Scientist: The target is a heme-binding protein from Cytophagales: MTLSNPFLLINALICVTTLAQAQVRTTYQLTQESCKKIAAASIKYAVDNAAPGGSVAIVDAGGHLLYLERMDGTFAQAAEVSYQKARSAALFKKETKGFEDNINGGRFALTTVGPVMLQGGFPILYKGEVIGAIGVSGAKTADQDTEIAKAGASTKLD

The starting minibinder is: DEEVLVFPAPGPPDELYPQPFRFRGREYIAVPIKRDGEPKVAAFRRGDPDNARVYPADPEDRRLVALFRDANGDPLLLVFEF

Co-folded model of the target and the binder:
Amino acid sequence: MTLSNPFLLINALICVTTLAQAQVRTTYQLTQESCKKIAAASIKYAVDNAAPGGSVAIVDAGGHLLYLERMDGTFAQAAEVSYQKARSAALFKKETKGFEDNINGGRFALTTVGPVMLQGGFPILYKGEVIGAIGVSGAKTADQDTEIAKAGASTKLD
Amino acid sequence: DEEVLVFPAPGPPDELYPQPFRFRGREYIAVPIKRDGEPKVAAFRRGDPDNARVYPADPEDRRLVALFRDANGDPLLLVFEF
């Protein structure tokens, strides 16, 4: 039987287009090599900009720790805080400075949602996808924490 | 003879966490904030963040200090150590 009815062909095309959804997809993941490269860029930036210290944490897209490096002389709690900032950036897929700015501006309800809302967390992107995040604590100021995080997050991944 | 509440050493002033506390049988949250480069502390009843009061804060000698007052005017000195 030949398809001589144009309305049948149009309906068949519409049905085909509605069946194009996948149940699973592949994702990109950071490697330890990538984490070390990203952390090295952040630490170089911190040294080059006279930061008194710094702790750098890198998490996967689910907010789980992949890599942590606390520079000598950085206060010990910076390790935990850097991890928590990275986790928040991964979970919300955005830099954490906006959360701190909103709290400073009066949106205090953000303090009650659970994740840390301090600036210094930044998502790591590859081909438009958030594949993890970096968090930084222990620099001279919170703004410098954010600058150090951005320096690492700007690392080209091949 | 003022009451004082000291929060544990959470880190430098830019990384102070919101702190829950009780005073006169009520629960509050104290939030260190920064406005126009100036340190302040916001405080509100737990579950009522829209009715916060904002207090001046003094960042001296590895502390951030604010004088909280409840609805009756009863004072509590909030101290964030770092």

The structures and binding effects here, however believable, are computed rather than measured.

The first mutant is I29T, where the binder's strand residue I29 only grazes target T112. How does it fare?

Colleague: It is superior by the score, so T29 is carried forward. The threonine makes no lasting contact with the target, which leaves the gain unexplained.

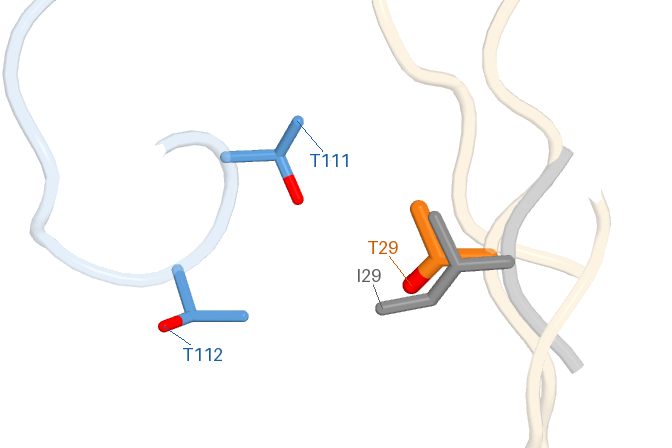
I29T beside target T111 and T112, with the old side chain gray, the new one orange and target residues blue. Throughout, dashed lines are the polar contacts of just the one model drawn; the discussion ignores those that don't recur across predictions.

Scientist: What about P12R, D14E and E15T, in one binder loop? P12 rests on target F75, and D14 hydrogen-bonds to the backbone of target A142. E15 forms a salt bridge with target K85 and a hydrogen bond with S137, but lies near the like-charged D145.

Colleague: Predicted binding is weaker. R12 still meets F75, but E14 touches A142 without the hydrogen bond, and T15 gives up both the salt bridge and its hydrogen bond. Those polar losses may matter, though no mutation can be singled out.

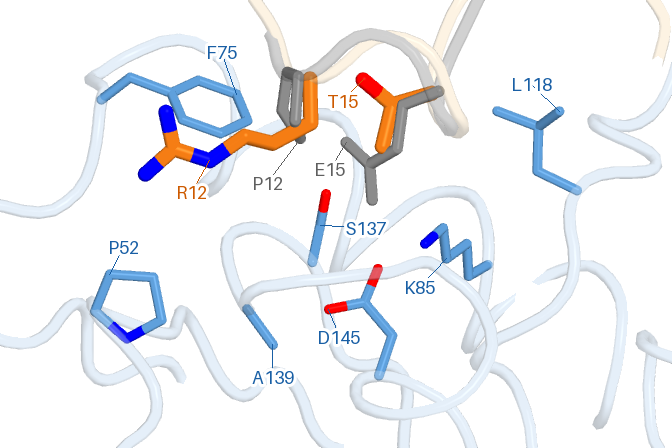
E15T and P12R, with target residues including F75, K85, S137 and D145.

Scientist: Next come P10D, P18E and V31G. Binder P10 lies against target Q77, while P18 and V31 both sit on target T111.

Colleague: The calculation strongly disfavors them, and yields no reliable binding pose. Replacing prolines may loosen the loop, while a new charge and the loss of valine's side chain could spoil the packing around T111.

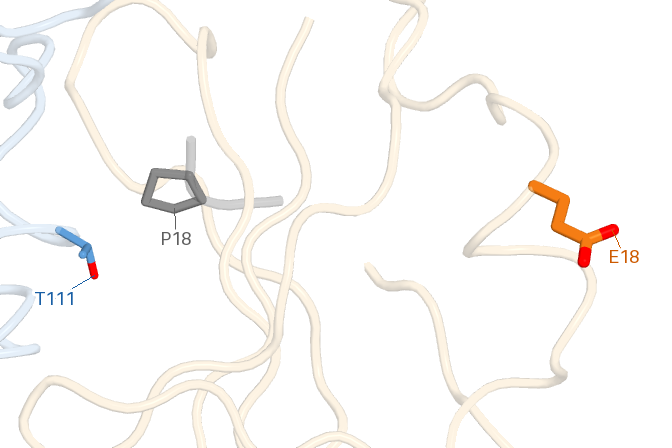
P18E overlaid on the earlier pose, near target T111.

Scientist: And D14I alone, replacing the aspartate that packs against target A142 and bonds to its backbone?

Colleague: Predicted affinity falls. I14 has no persistent contact with the target. Isoleucine's side chain cannot hydrogen-bond, and the longer glutamate also missed that bond, so this spot seems to suit a short acceptor.

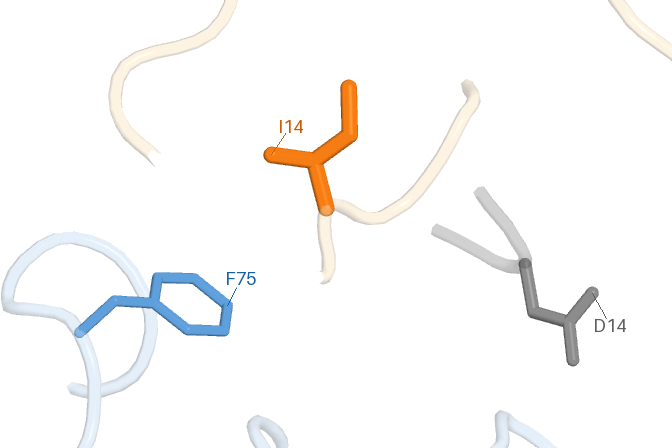
D14I near target F75, with the old binder overlaid on the new pose.

Scientist: What does A42I do? That binder alanine sits on a strand, against target F108.

Colleague: Predicted binding is far weaker, and the binder cannot be placed with confidence. Alanine probably leaves room for the aromatic ring that a bulky, branched isoleucine takes away.

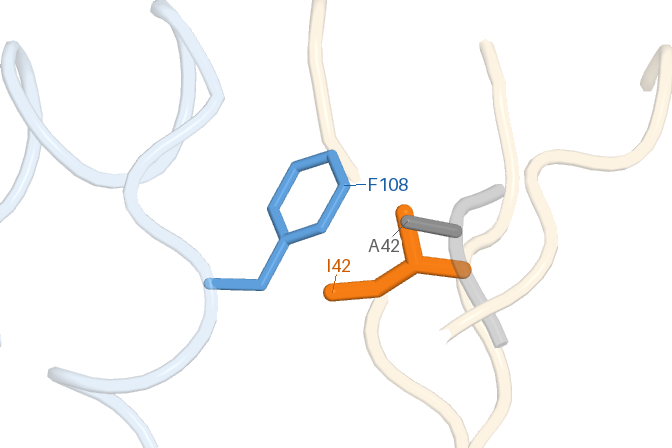
A42I beside target F108.

Scientist: Take P10V, P18Q and F44L. The binder prolines contact target Q77 and T111, respectively, and F44 lies against target F108 and T112.

Colleague: Together they are computed to be highly unfavorable, with no dependable pose. Leucine lacks phenylalanine's broad ring surface, and the loop loses its stiffening prolines. Either could contribute.

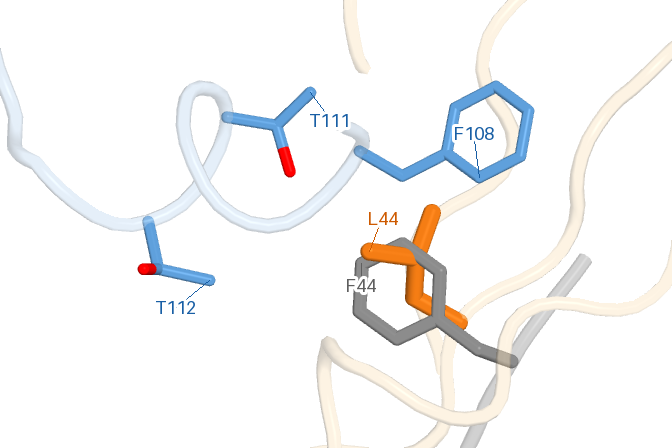
F44L with target F108, T111 and T112.

Scientist: How about P12H, R35K and A52E? Binder P12 contacts target F75, R35 hydrogen-bonds to the backbone of target N104, and A52 touches target F108.

Colleague: This mutant is far inferior by the score, and its placement is uncertain. A carboxylate beside the nonpolar F108 ring is a plausible problem, but the other mutations may share the blame.

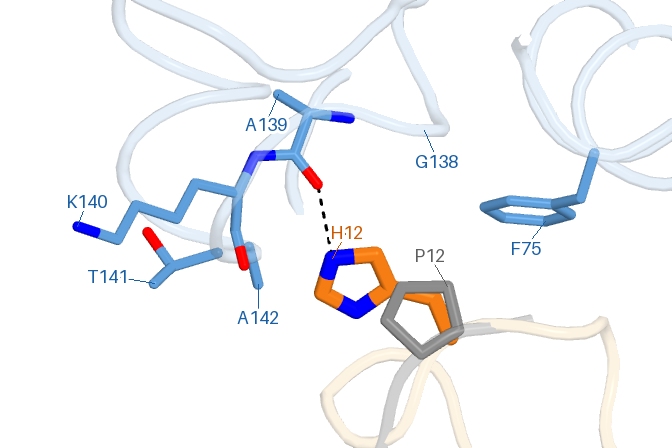
P12H with target F75 and the stretch from G138 to A142.

Scientist: Suppose we combine E15L, I33M and A52L. Binder E15 pairs with target K85 and S137, I33 packs against target N104 and F108, and A52 also meets F108.

Colleague: Predicted affinity falls steeply, and no convincing pose emerges. Leucine cannot keep E15's polar bonds. The other mutations stay nonpolar but change shape, which might upset a close fit around F108.

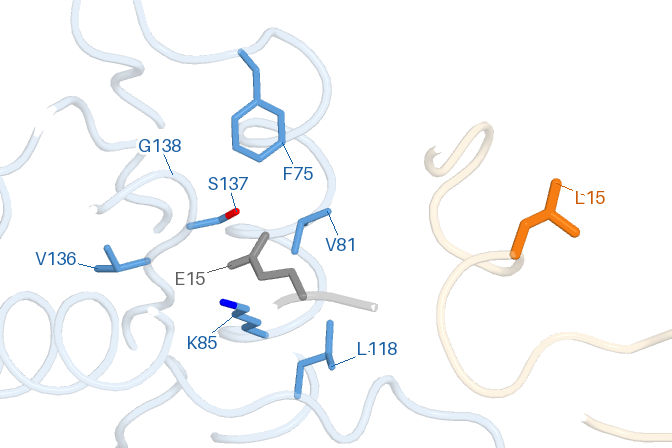
E15L overlaid on the earlier pose, among target residues including V81, K85, L118 and S137.

Scientist: What happens with P49E? This binder loop proline rests on target F108 and A109.

Colleague: It is disfavored by the calculation. E49 keeps those contacts and reaches target T112, but binder F44 loses its own contact with T112. A flexible, charged side chain probably suits this largely nonpolar patch less well than proline's compact ring.

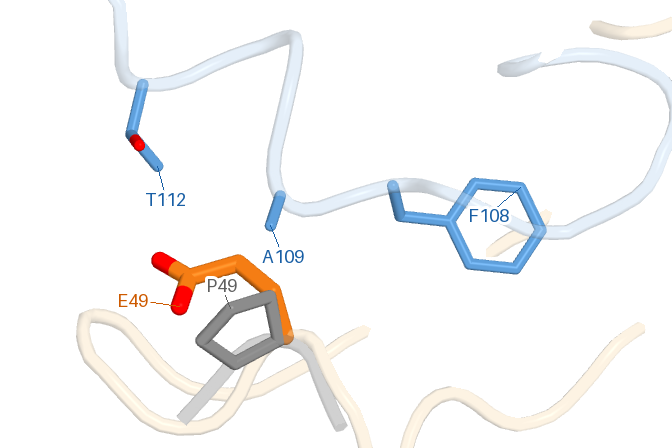
P49E with target F108, A109 and T112.

Scientist: Now consider R35K, A42F and F44L. Binder R35 bonds to the target's N104 backbone, and A42 and F44 both contact target F108, with F44 also on T112.

Colleague: Predicted binding is much weaker, with no trustworthy pose. Given A42I, crowding by F42 is a reasonable suspicion, and shrinking position 44 does not rescue the combination.

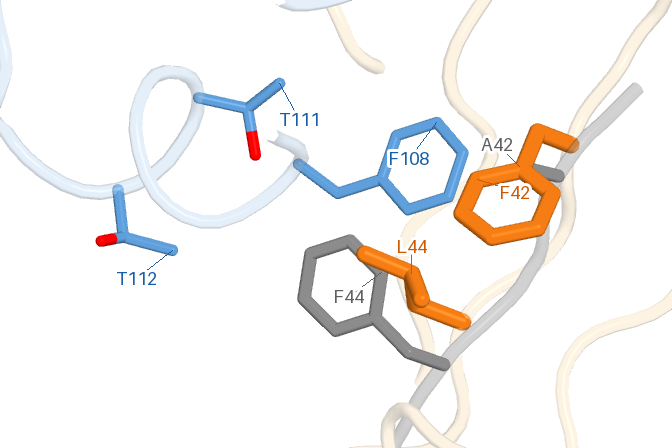
F44L and A42F overlaid on the earlier pose, with target F108, T111 and T112.

Scientist: What of G11P, L16A and K34R? In the binder's loop, G11 just brushes target F75 and L16 brushes target L118. On a strand, the K34 backbone hydrogen-bonds to target N104.

Colleague: Predicted affinity rises, and all three join T29 in the best design so far. The pose shifts: P11 packs against F75, while A16 settles against target E100 and I103, its backbone hydrogen-bonding to E100. R34 keeps the N104 bond, though binder E15 loses its bond to target S137. A stiffer loop with a smaller residue at 16 may seat more closely, but the credit cannot be divided.

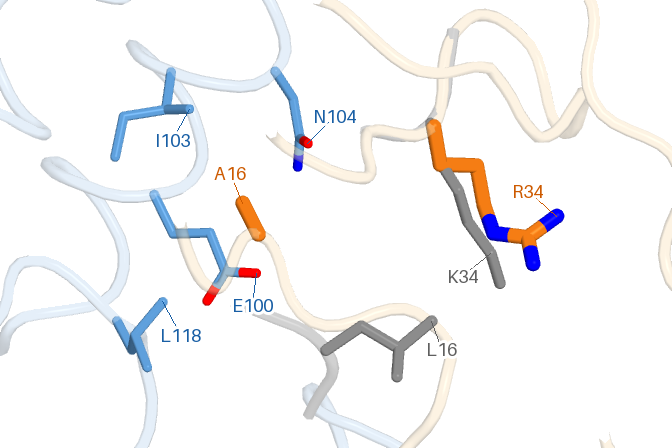
L16A and K34R with target E100, I103, N104 and L118, the old binder overlaid on the new pose.

Scientist: From there, how do P12G, R34M and F44K fare? Binder P12 now lies on target T141 and A142, R34 makes that backbone bond to N104, and F44 contacts target F108 and T112.

Colleague: The set is computed to be very unfavorable, and the binder finds no well-defined position. Lysine would bring charge into nonpolar packing, and glycine may slacken the loop. Methionine could in principle keep a backbone bond.

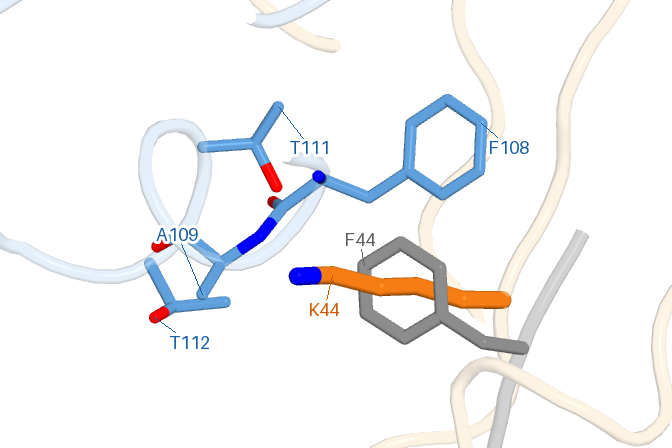
F44K overlaid on the earlier pose, with target F108, A109, T111 and T112.

Scientist: And V65T, at a binder strand position with no regular target contact?

Colleague: Predicted binding is essentially unchanged, so V65 stays. Threonine is similar in shape and likewise stays clear of the target.

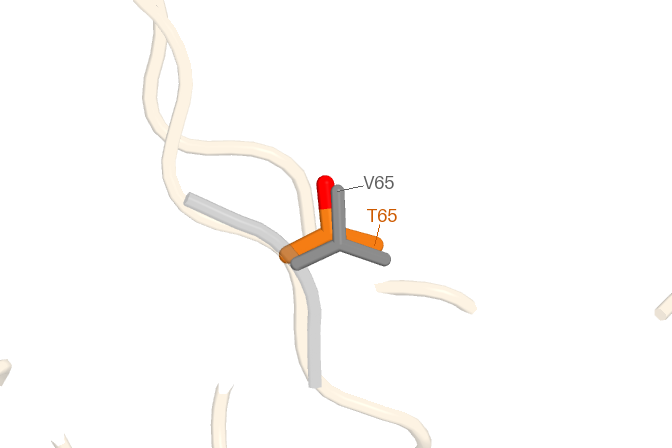
V65T, with no target residue near enough to be drawn.

Scientist: Binder Q19, on another strand, also lacks a lasting target contact. What does Q19R do?

Colleague: It is inferior by the score. R19 makes no stable contact either, so the interface offers no explanation. An effect on the binder's own structure or charge is possible.

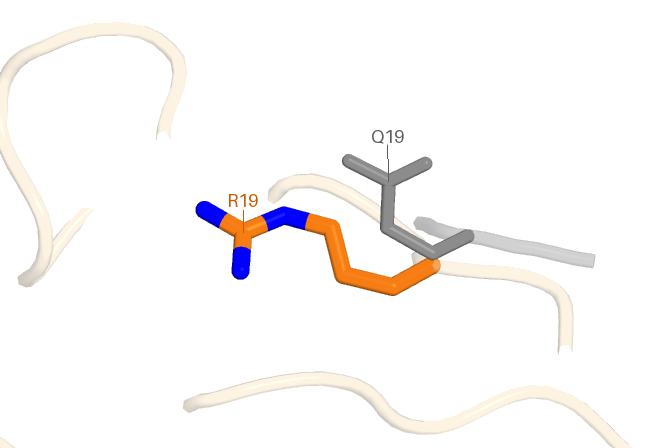
Q19R, with no target residue within drawing range.

Scientist: What about P18T alone, changing the binder loop proline that sits on target T111?

Colleague: Predicted affinity drops sharply, although T18 still packs against T111. I infer that proline's restricted backbone helps shape the loop. That would fit the mutants containing P18E and P18Q too.

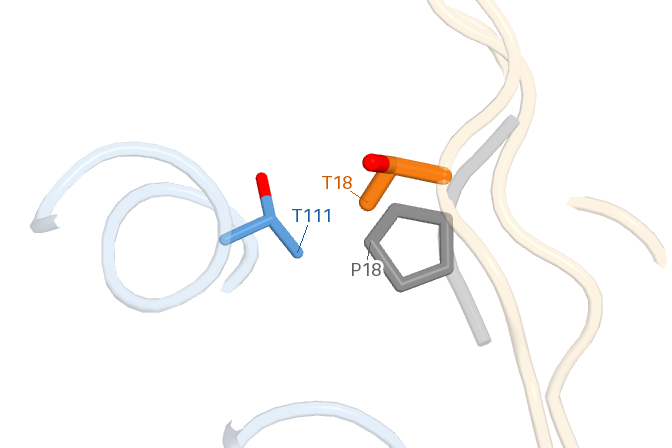
P18T beside target T111.

Scientist: Next are E15S, R35Q and F82Q. Binder E15 touches target L118 and pairs with K85, but now lies near both E100 and D145. R35 bonds to the target's N104 backbone, and F82, at the binder's end, has no sustained contact.

Colleague: The calculation favors this mutant, so it becomes the best design so far. S15 lightly touches target E100 and A142, Q35 keeps the N104 bond, and Q82 stays off the interface. Relief of charge repulsion may outweigh the lost salt bridge. That is tentative: E15T and E15L also removed the charge in mutants that scored lower, though with other mutations and before the pose shifted.

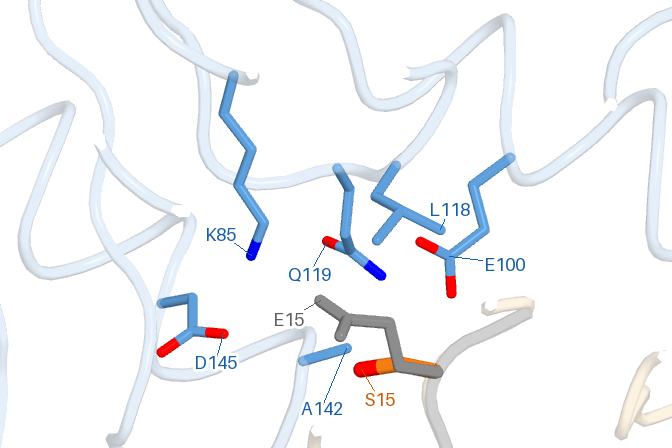
E15S with target residues including K85, E100, A142 and D145.

Scientist: How do P32A, A42R and P49S compare with that? Binder P32 skims target N104, A42 meets target F108, and P49 covers target F108, A109 and T112.

Colleague: Predicted binding is far weaker, and no credible pose is found. A large, charged arginine probably crowds F108, while serine offers less nonpolar surface than proline, but their effects are not separated.

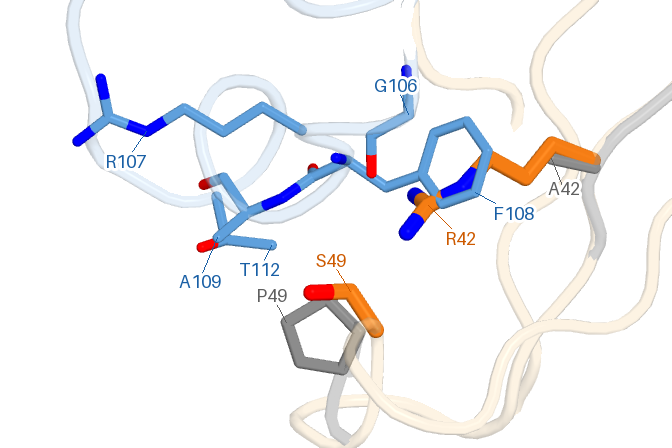
P49S and A42R overlaid on the earlier pose, with target residues including F108, A109 and T112.

Scientist: And A42L, A52G and Q82T? Both binder alanines touch target F108, whereas Q82 makes no consistent contact.

Colleague: They are heavily disfavored by the calculation, leaving the pose unresolved. Once more a larger residue at 42 may obstruct F108, and glycine removes the methyl group at 52.

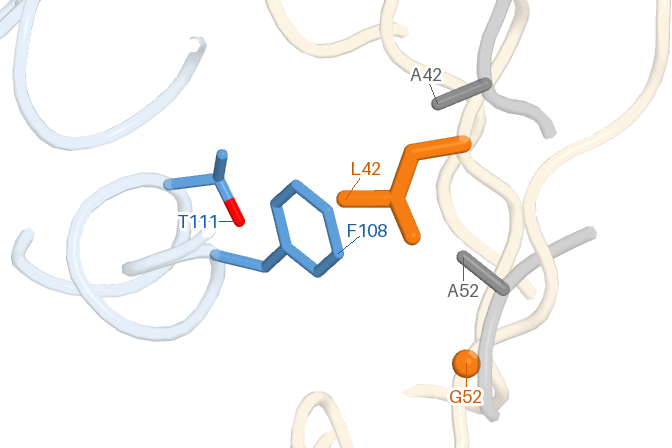
A42L and A52G with target F108 and T111.

Scientist: Which design comes out best overall?

Colleague: The one carrying G11P, E15S, L16A, I29T, K34R, R35Q and F82Q. It is far superior to the start by the score, and its interface is predicted with confidence.

Its sequence is: DEEVLVFPAPPPPDSAYPQPFRFRGREYTAVPIRQDGEPKVAAFRRGDPDNARVYPADPEDRRLVALFRDANGDPLLLVFEQ

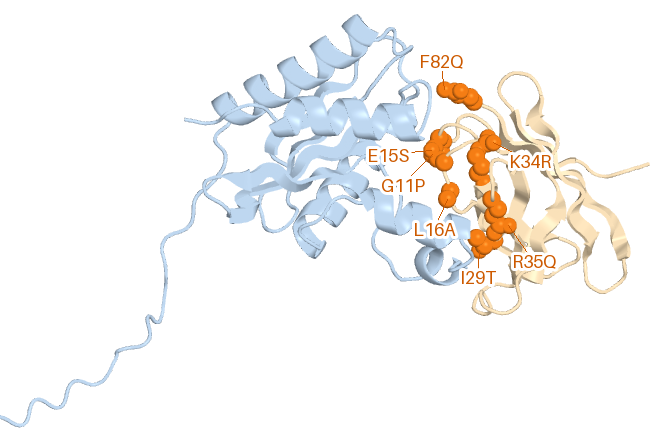
The whole final complex, with the target pale blue, the binder pale orange and side chains that differ from the start as orange spheres.

Scientist: So what does this target want from a binder?

Colleague: The predictions favor a snug, nonpolar cradle for target F108, built from binder I33, A42, F44, P49, A52 and V54. Position 42 appears to need a small side chain, and 49 prefers proline to glutamate. An aromatic at 44 and alanine at 52 look worth keeping, though they change only in combinations. Beside that cradle, binder P18 and V31 cover target T111, and proline at 18 seems especially important.

The modelled polar contacts call for a short acceptor such as binder D14 at the target's A142 backbone, and a hydrogen-bonding side chain such as Q35 at its N104 backbone. Binder residues 16 and 34 bond through their own backbones to target E100 and N104. Binder P11 and Y17 meet target Q77, with the tyrosine also packing on L118. Small, uncharged residues at 15 and 16 appear to suit this pose, though that evidence comes from combined mutations.

The predictions argue against bulk at 42, charge around target F108, and losing the proline at 18 or the hydrogen bond at 14.